# Side-chain substitutions in a minibinder against a YdcH family protein

The target is a YdcH family protein from Roseobacteraceae, and the sequence used here may represent a single domain of it.

Target sequence: MTTMPARLRTGLPSKVAQLRRRRQQLAEQINTELRRPAPCGVALKRLKRQRLRLKDQIAYYSALLANSERSRKPVSAS

The binder was a 77-residue minibinder with two helices facing the target.

Starting sequence: NGPDDEEAEEAISLLLLYIPGLLREIFYTIEDIIDILENSPDDPDAGEEIEDYIEQIQELVQQIIRALEEIAEILSQ

Computed backbone of the complex, before any changes:
């Protein structure tokens, strides 16, 4: 049996990085739609809603990651 | 019984908080699929977008399964 499974330790930082990549892709999608000759309002509304949700998701997982690091750090403080 | 139990309980607590985040992502992704079906069914990109959302859901479900397996592993010590 290993100490704290490696999947947990790599899961949170990897999740935050993944969500930040999705945020970058989403920003590109919004810009692409805005540059179209006839931007679709339904698509833009969907993309902007996704952007708002993504901000909340990143904040959620970043806070969880920070709490995780604080709990471990009493042993290996920085 | 002591430091190892406390670490195990903390690990389980983090996993239990990680899973609802993944479920929320799934719920939002399903809402986006429904939005396409209701408001953009004839969009030529709709099929590809829905397929991409389904892949995202599949990945999130896999992450939930792995998190549950980690909890079960810790509890089985």
């Amino acid at each position: 049996m290993t100490t704290m499974p490696a999947r947990l330790r790599t899961g949170l930082p990897s999740k935050v990085a993944q969500l930040r990549r999705r945020r970058q892709q989403l920003a590109e999608q919004i810009n692409t739609e805005l540059r179209r000759p006839a931007p679709c309002g339904v698509a833009l509304k969907r993309l902007k809603r996704q952007r708002l949700r993504l901000k909340d998701q990143i904040a959620y997982y970043s806070a969880l990651l920070a709490n995780s690091e604080r709990s471990r750090k009493p042993v290996s403080a920085s | 019984n002591g430091p190892d139990d406390e670490e195990a309980e903390e690990a389980i607590s983090l996993l239990l908080l990680y899973i609802p985040g993944l479920l929320r992502e799934i719920f939002y992704t399903i809402e986006d699929i429904i939005d396409i079906l209701e408001n953009s069914p004839d969009d030529p990109d709709a099929g590809e977008e829905i397929e991409d959302y389904i892949e995202q859901i599949q990945e999130l479900v896999q992450q939930i399964i792995r998190a549950l397996e980690e909890i079960a592993e810790i509890l089985s010590q």

The site was mostly helical. It included Arg7, Leu8, Leu12 and Lys15 near the target's N-terminus, a basic stretch from Arg46 to Arg53, and Tyr60, Tyr61 and Leu64 further along. All structures and changes in binding described here were computed, and none was checked by experiment. Each round altered the binder and compared the variant with the working design, the best obtained up to that point.

## Round 1: E31D/Q63R

In the starting binder, Glu31 formed a salt bridge with target Arg53, and Gln63 grazed target Lys15. The variant ranked far worse and was discarded. Asp31 kept the salt bridge, but Arg63 placed a positive charge beside Lys15, and binder Tyr18 lost contact with target Leu12. Repulsion is a plausible cause, although the substitutions were not tested separately.

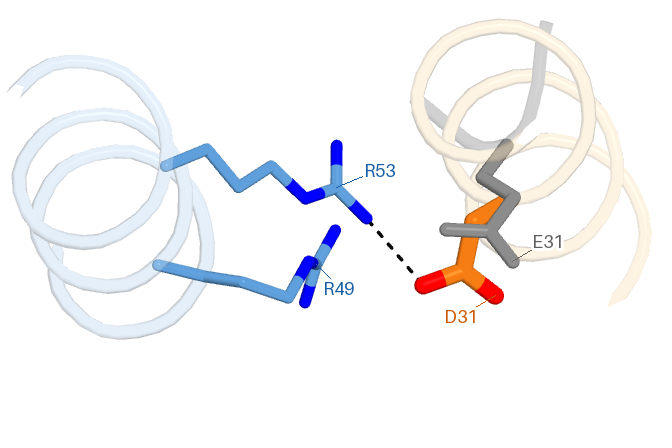
E31D beside target Arg49 and Arg53, with the old side chain gray, the new one orange and target residues blue, as in all the close-ups. Here and below, any dashes link polar atoms that lie close in one sampled model; only those that persist from model to model count as bonds in the text.

## Round 2: R66E

Binder Arg66 lay against target Arg7. With glutamate there, the variant was predicted to bind better and became the working design. Glu66 formed a salt bridge with Arg7, and binder Leu15 and Tyr18 also settled against that arginine. Turning a like-charged pair into an oppositely charged one probably explains the gain.

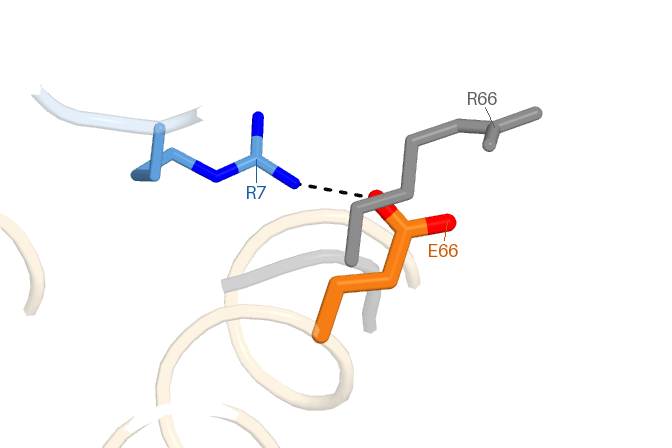
R66E beside target Arg7.

## Round 3: Y18A/R24I

Binder Tyr18 nestled among target Arg7, Leu12, Tyr61 and Leu64, while Arg24 rested on target Gln57. The pair of substitutions ranked worse and was dropped. Ala18 only brushed its neighbours, Ile24 found no lasting partner, and the binder shifted. A methyl group cannot fill the space of an aromatic ring, which may account for part of the loss.

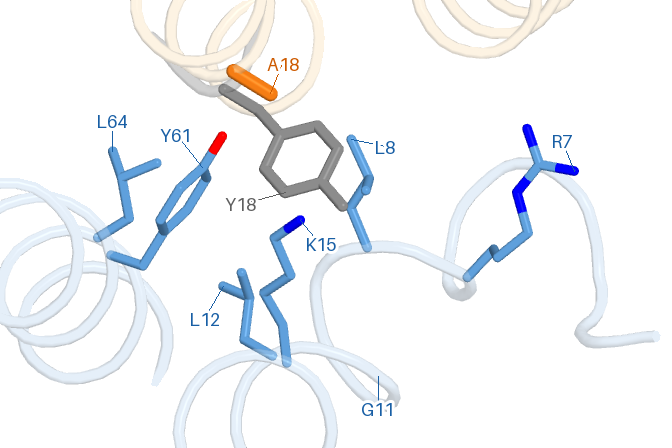
Y18A among target Arg7, Leu12, Tyr61 and Leu64.

## Round 4: Y28F

Binder Tyr28 lay against target Arg53 and Gln57 and shared a backbone hydrogen bond with Arg53. The ranking hardly moved, so tyrosine stayed. Phe28 kept both interactions with Arg53 but lost Gln57, suggesting that the hydroxyl contributed little.

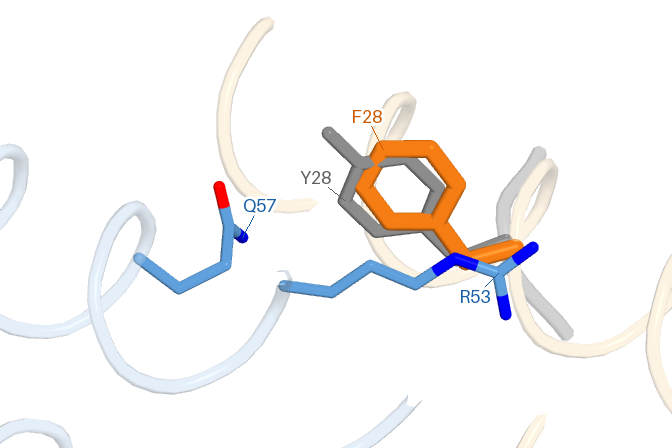
Y28F with target Arg53 and Gln57.

## Round 5: D35E/L60H

Binder Asp35 formed a salt bridge with target Arg46, and Leu60 lightly touched target Lys15. Predicted binding was worse, and neither change was kept. The longer Glu35 paired with target Arg49 instead, and binder Ser40 lost its hydrogen bond to Arg46. His60 gained a hydrogen bond to Lys15, but the two changes together may have cost more around Arg46 than they returned.

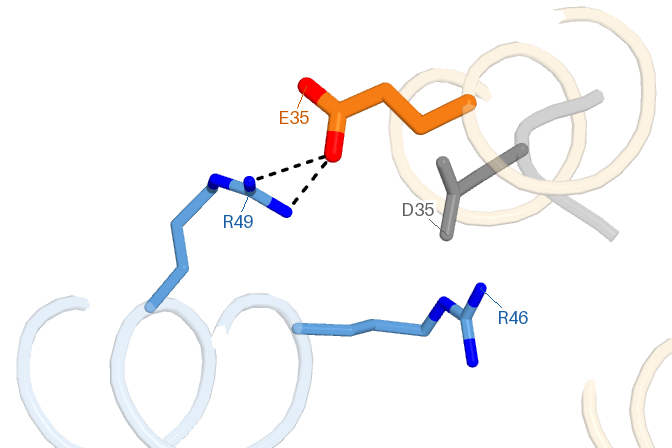
D35E near target Arg46 and Arg49.

## Round 6: L22I/Y28K

Binder Leu22 shared a backbone hydrogen bond with target Tyr61, and Tyr28 covered target Arg53 and Gln57. This variant ranked worse and was set aside. Ile22 kept its bond and added packing against Tyr61. Lys28 stayed against Arg53 but lost Gln57, and the salt bridge from binder Glu31 to Arg53 disappeared. Since phenylalanine had lost Gln57 harmlessly, the added positive charge is a likelier culprit, though Ile22 cannot be excluded.

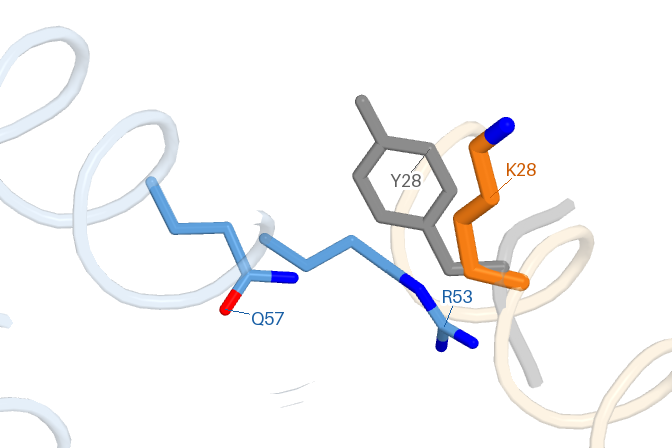
Y28K with target Arg53 and Gln57.

## Round 7: E7Q/E10I

Binder Glu7 had no consistent partner, and Glu10 was hydrogen-bonded to target Ser71. The variant ranked better and replaced the working design. Gln7 just reached target Thr2, and Ile10 leaned on Ser71. These modest contacts do not clearly explain the gain, and neither substitution can be credited alone.

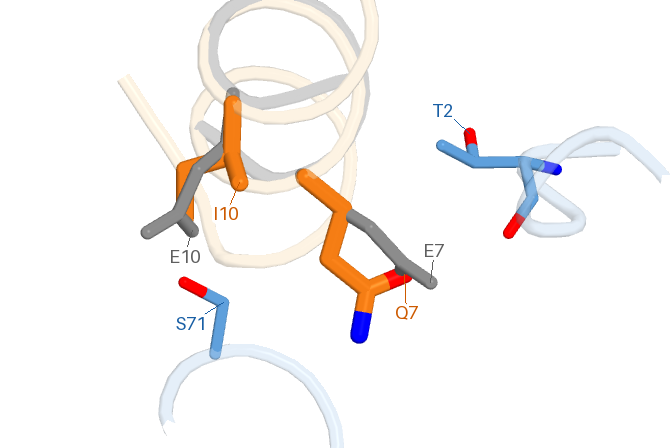
E7Q/E10I near target Thr2 and Ser71.

## Round 8: L14Q

Binder Leu14 sat among target Leu8, Leu64 and Ser68. Glutamine was predicted to bind worse, so leucine remained. Gln14 made a hydrogen bond to target Ser71 but lost Leu64, and the salt bridge from binder Glu70 to target Arg7 also went. A polar amide apparently suited this leucine-lined surface less well than a hydrocarbon side chain.

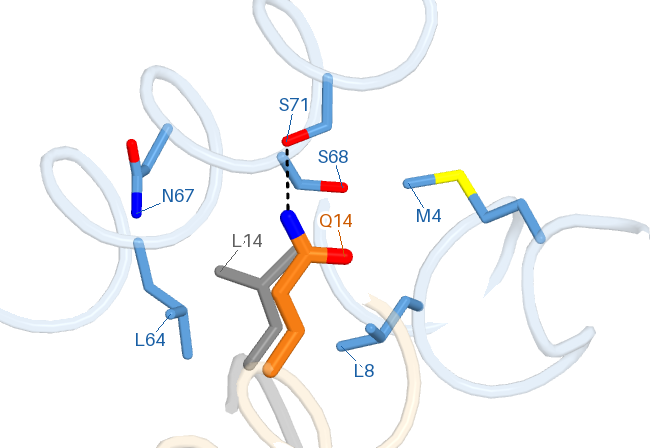
L14Q among target Leu8, Leu64, Ser68 and Ser71.

## Round 9: Y18F/G47R

Binder Tyr18 contacted target Arg7, Leu12, Tyr61 and Leu64, whereas Gly47 made no regular contact. The result ranked worse and was not retained. Phe18 kept the hydrophobic partners but lost Arg7, hinting that the hydroxyl extended the ring's reach. Arg47 found no partner, yet binder Ser40 lost its bond to target Arg46, so either substitution could have contributed.

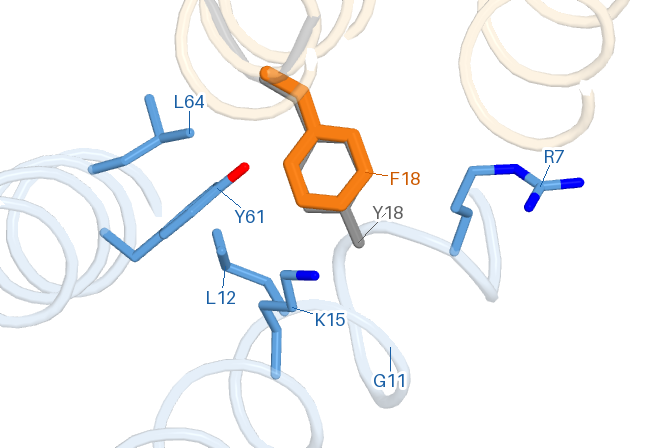
Y18F among target Arg7, Leu12, Tyr61 and Leu64.

## Round 10: L60F

Binder Leu60 made only glancing contact with target Lys15. Phenylalanine ranked about the same and was not adopted. Its contact was equally slight, so the larger ring seemed to find nothing more to grip.

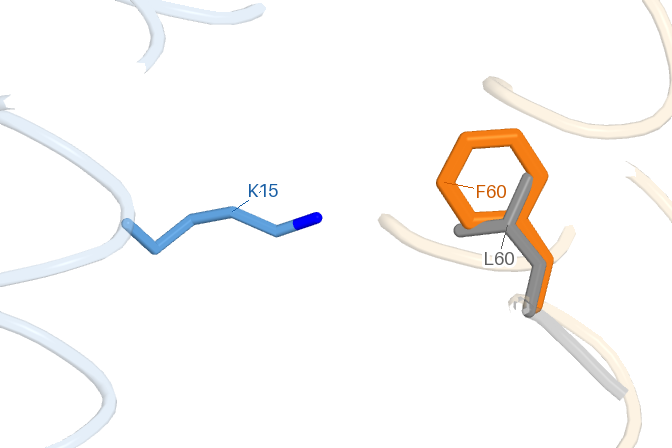
L60F near target Lys15.

## Round 11: Q7Y

Binder Gln7 skimmed target Thr2. Tyrosine left predicted binding essentially unchanged, and glutamine stayed. Tyr7 nevertheless lay against target Thr2, Thr3, Met4 and Lys73 and hydrogen-bonded to the Met4 backbone. Contacts so near the chain ends may be worth little if those segments are mobile.

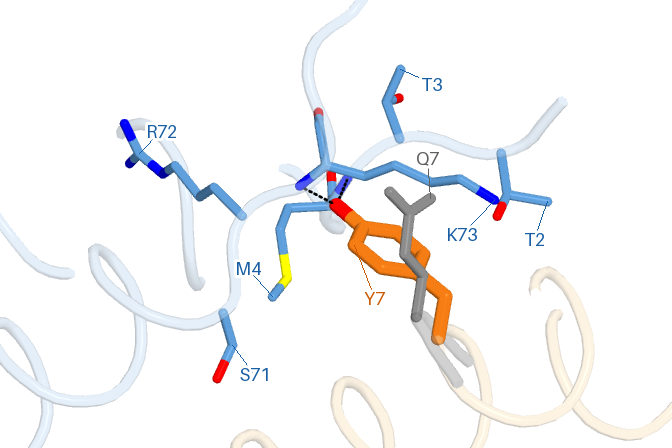
Q7Y with target Thr2, Thr3, Met4 and Lys73.

## Round 12: R24H/N39Q

Binder Arg24 now only brushed target Gln57 and Tyr60, as Asn39 did target Val42 and Arg46. The variant ranked worse and was abandoned. His24 retained a faint contact with Gln57, and Gln39 with Val42. Binder Ser40 again lost its hydrogen bond to Arg46, a possible reason for the decline.

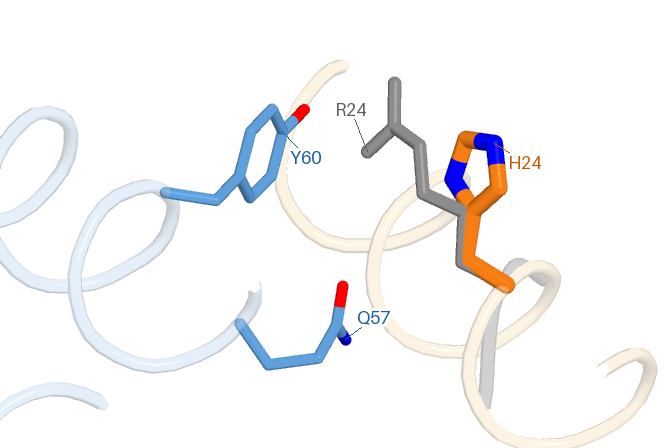
R24H near target Gln57 and Tyr60.

## Round 13: L22R/D35S

Binder Leu22 shared its backbone bond with target Tyr61, and Asp35 now bridged target Arg46 and Arg49. The variant ranked far worse and went no further. It could not be placed reliably on the target, so its contacts are unknown. Adding a positive charge while removing a negative one would be expected to disfavor binding to so basic a surface.

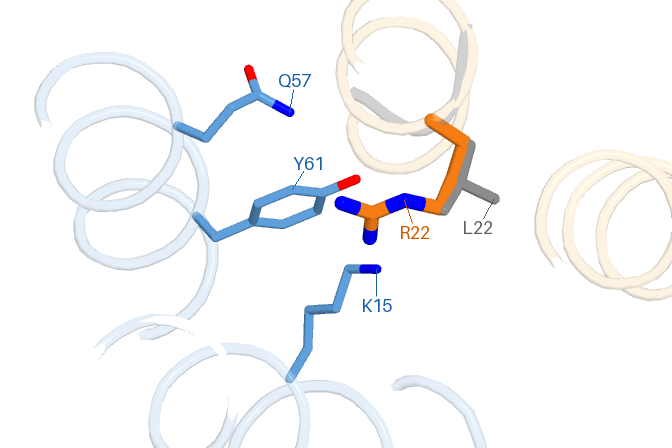
L22R laid onto the earlier design's pose, with target Lys15, Gln57 and Tyr61.

## Round 14: P20R/A67T

Binder Pro20 lightly touched target Tyr60, and Ala67 did the same at target Arg7. Predicted binding was better, and this became the working design. Thr67 hydrogen-bonded to Arg7, while Arg20 remained marginal. Binder Leu15 gained contact with target Pro5, and Ile10 left target Ser71. The new bond may have helped, as might removing a proline from a helix; the round could not separate these effects.

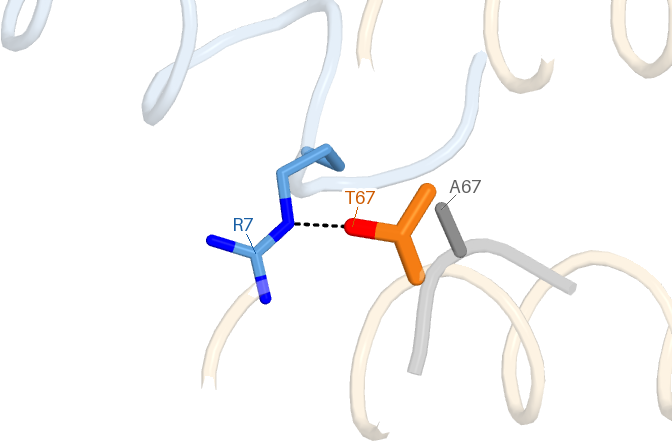
A67T beside target Arg7.

## Round 15: Q58I/Q63E

Binder Gln58 had no stable contact, and Gln63 grazed target Arg7 and Lys15. The variant ranked level with the working design and was not carried forward. Ile58 stayed out of the interface, while Glu63 formed salt bridges with both basic residues. These brought no net benefit, perhaps because Arg7 and Lys15 already had acidic partners, or because Ile58 offset a gain.

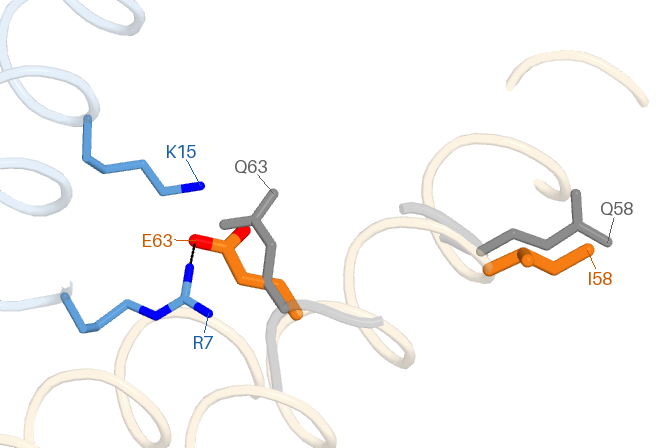
Q58I/Q63E with target Arg7 and Lys15.

## Round 16: Y18D/T67V

Binder Tyr18 filled the space between target Arg7, Leu12, Tyr61 and Leu64, and Thr67 was hydrogen-bonded to Arg7. The variant was predicted to bind far worse and was rejected. No dependable binding arrangement emerged. Aspartate would put a charge into a largely hydrophobic hollow, and valine lacks threonine's hydroxyl, so both may have hurt.

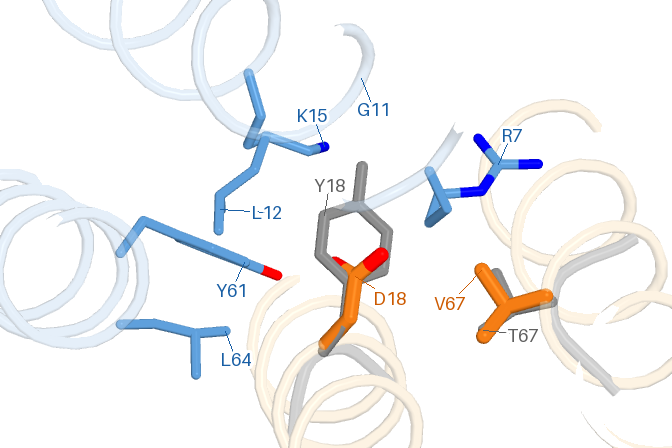
Y18D/T67V laid onto the earlier design's pose, with target Arg7, Leu12, Tyr61 and Leu64.

## Round 17: L15M/E66A

Binder Leu15 fitted against target Pro5, Arg7 and Leu8, and Glu66 paired with Arg7. The ranking was far worse, and the working design stood. The binder docked differently, with Met15 against target Tyr60 and Ala66 lacking a partner. Altering two residues that held Arg7 may have undone the original arrangement.

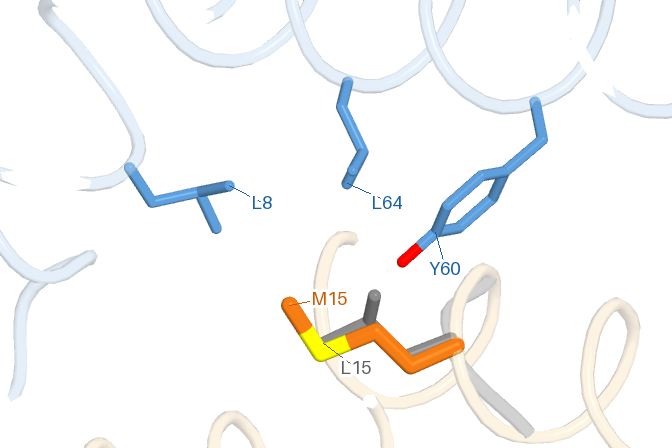
L15M with target Leu8, Tyr60 and Leu64, the old binder laid onto the new pose.

## Round 18: L15Q/T67Q

Binder Leu15 contacted target Pro5, Arg7 and Leu8, while Thr67 supplied its hydrogen bond to Arg7. This pair ranked far worse and was not kept. The binder shifted, and neither glutamine held a contact. Binder Leu14 also lost target Leu8, and Tyr18 lost Arg7. The combined loss of hydrophobic packing and a well-placed hydroxyl probably loosened this end of the interface.

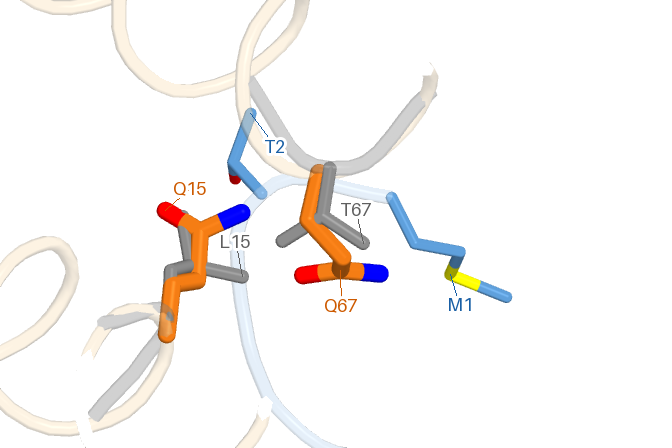
L15Q/T67Q with target Met1 and Thr2, the old binder laid onto the new pose.

## The resulting design

The best design came from round 14 and carried E7Q/E10I/P20R/R66E/A67T. It ranked far better than the starting binder, and its interface was predicted with confidence.

Final sequence: NGPDDEQAEIAISLLLLYIRGLLREIFYTIEDIIDILENSPDDPDAGEEIEDYIEQIQELVQQIIETLEEIAEILSQ

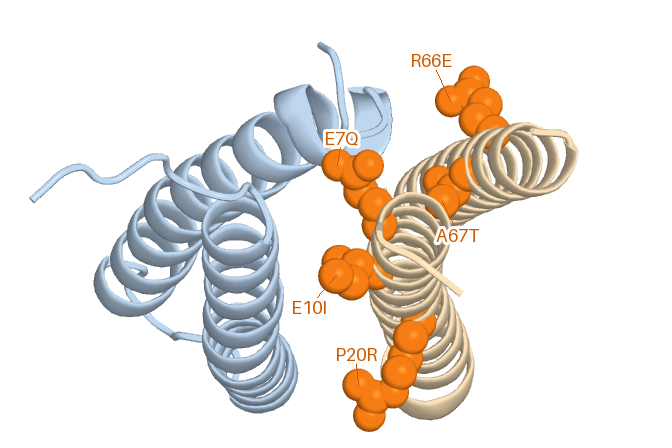
The final complex, with the target pale blue, the binder pale orange and side chains that differ from the start as orange spheres.

## What the predictions favor

The predictions favor a hydrophobic center flanked by acidic and polar groups. Binder Leu14, Leu15, Leu17 and Tyr18 covered the surface formed by target Pro5, Leu8, Leu12, Tyr61 and Leu64. Leucine outperformed glutamine at position 14. Every variant replacing Leu15 or Tyr18 ranked worse, although each carried another substitution. At binder position 28, either tyrosine or phenylalanine served against target Arg53.

Around this center, the target's basic residues were matched by carboxylates. Binder Glu66 and Glu70 held target Arg7, joined by the hydroxyl of Thr67, and glutamate at position 66 was the only gain traced to a single substitution. Binder Glu25 paired with target Lys15, while Glu31, Asp32 and Asp35 met target Arg46, Arg49 and Arg53, supported by the hydrogen bond from binder Ser40 to Arg46.

The models argue against placing positive charge beside these basic residues, making the center smaller or more polar, or disturbing the contacts with target Arg7 and Arg46. Extra bulk at binder positions 7 and 60 brought no predicted benefit, and additional contacts did not by themselves make a better design.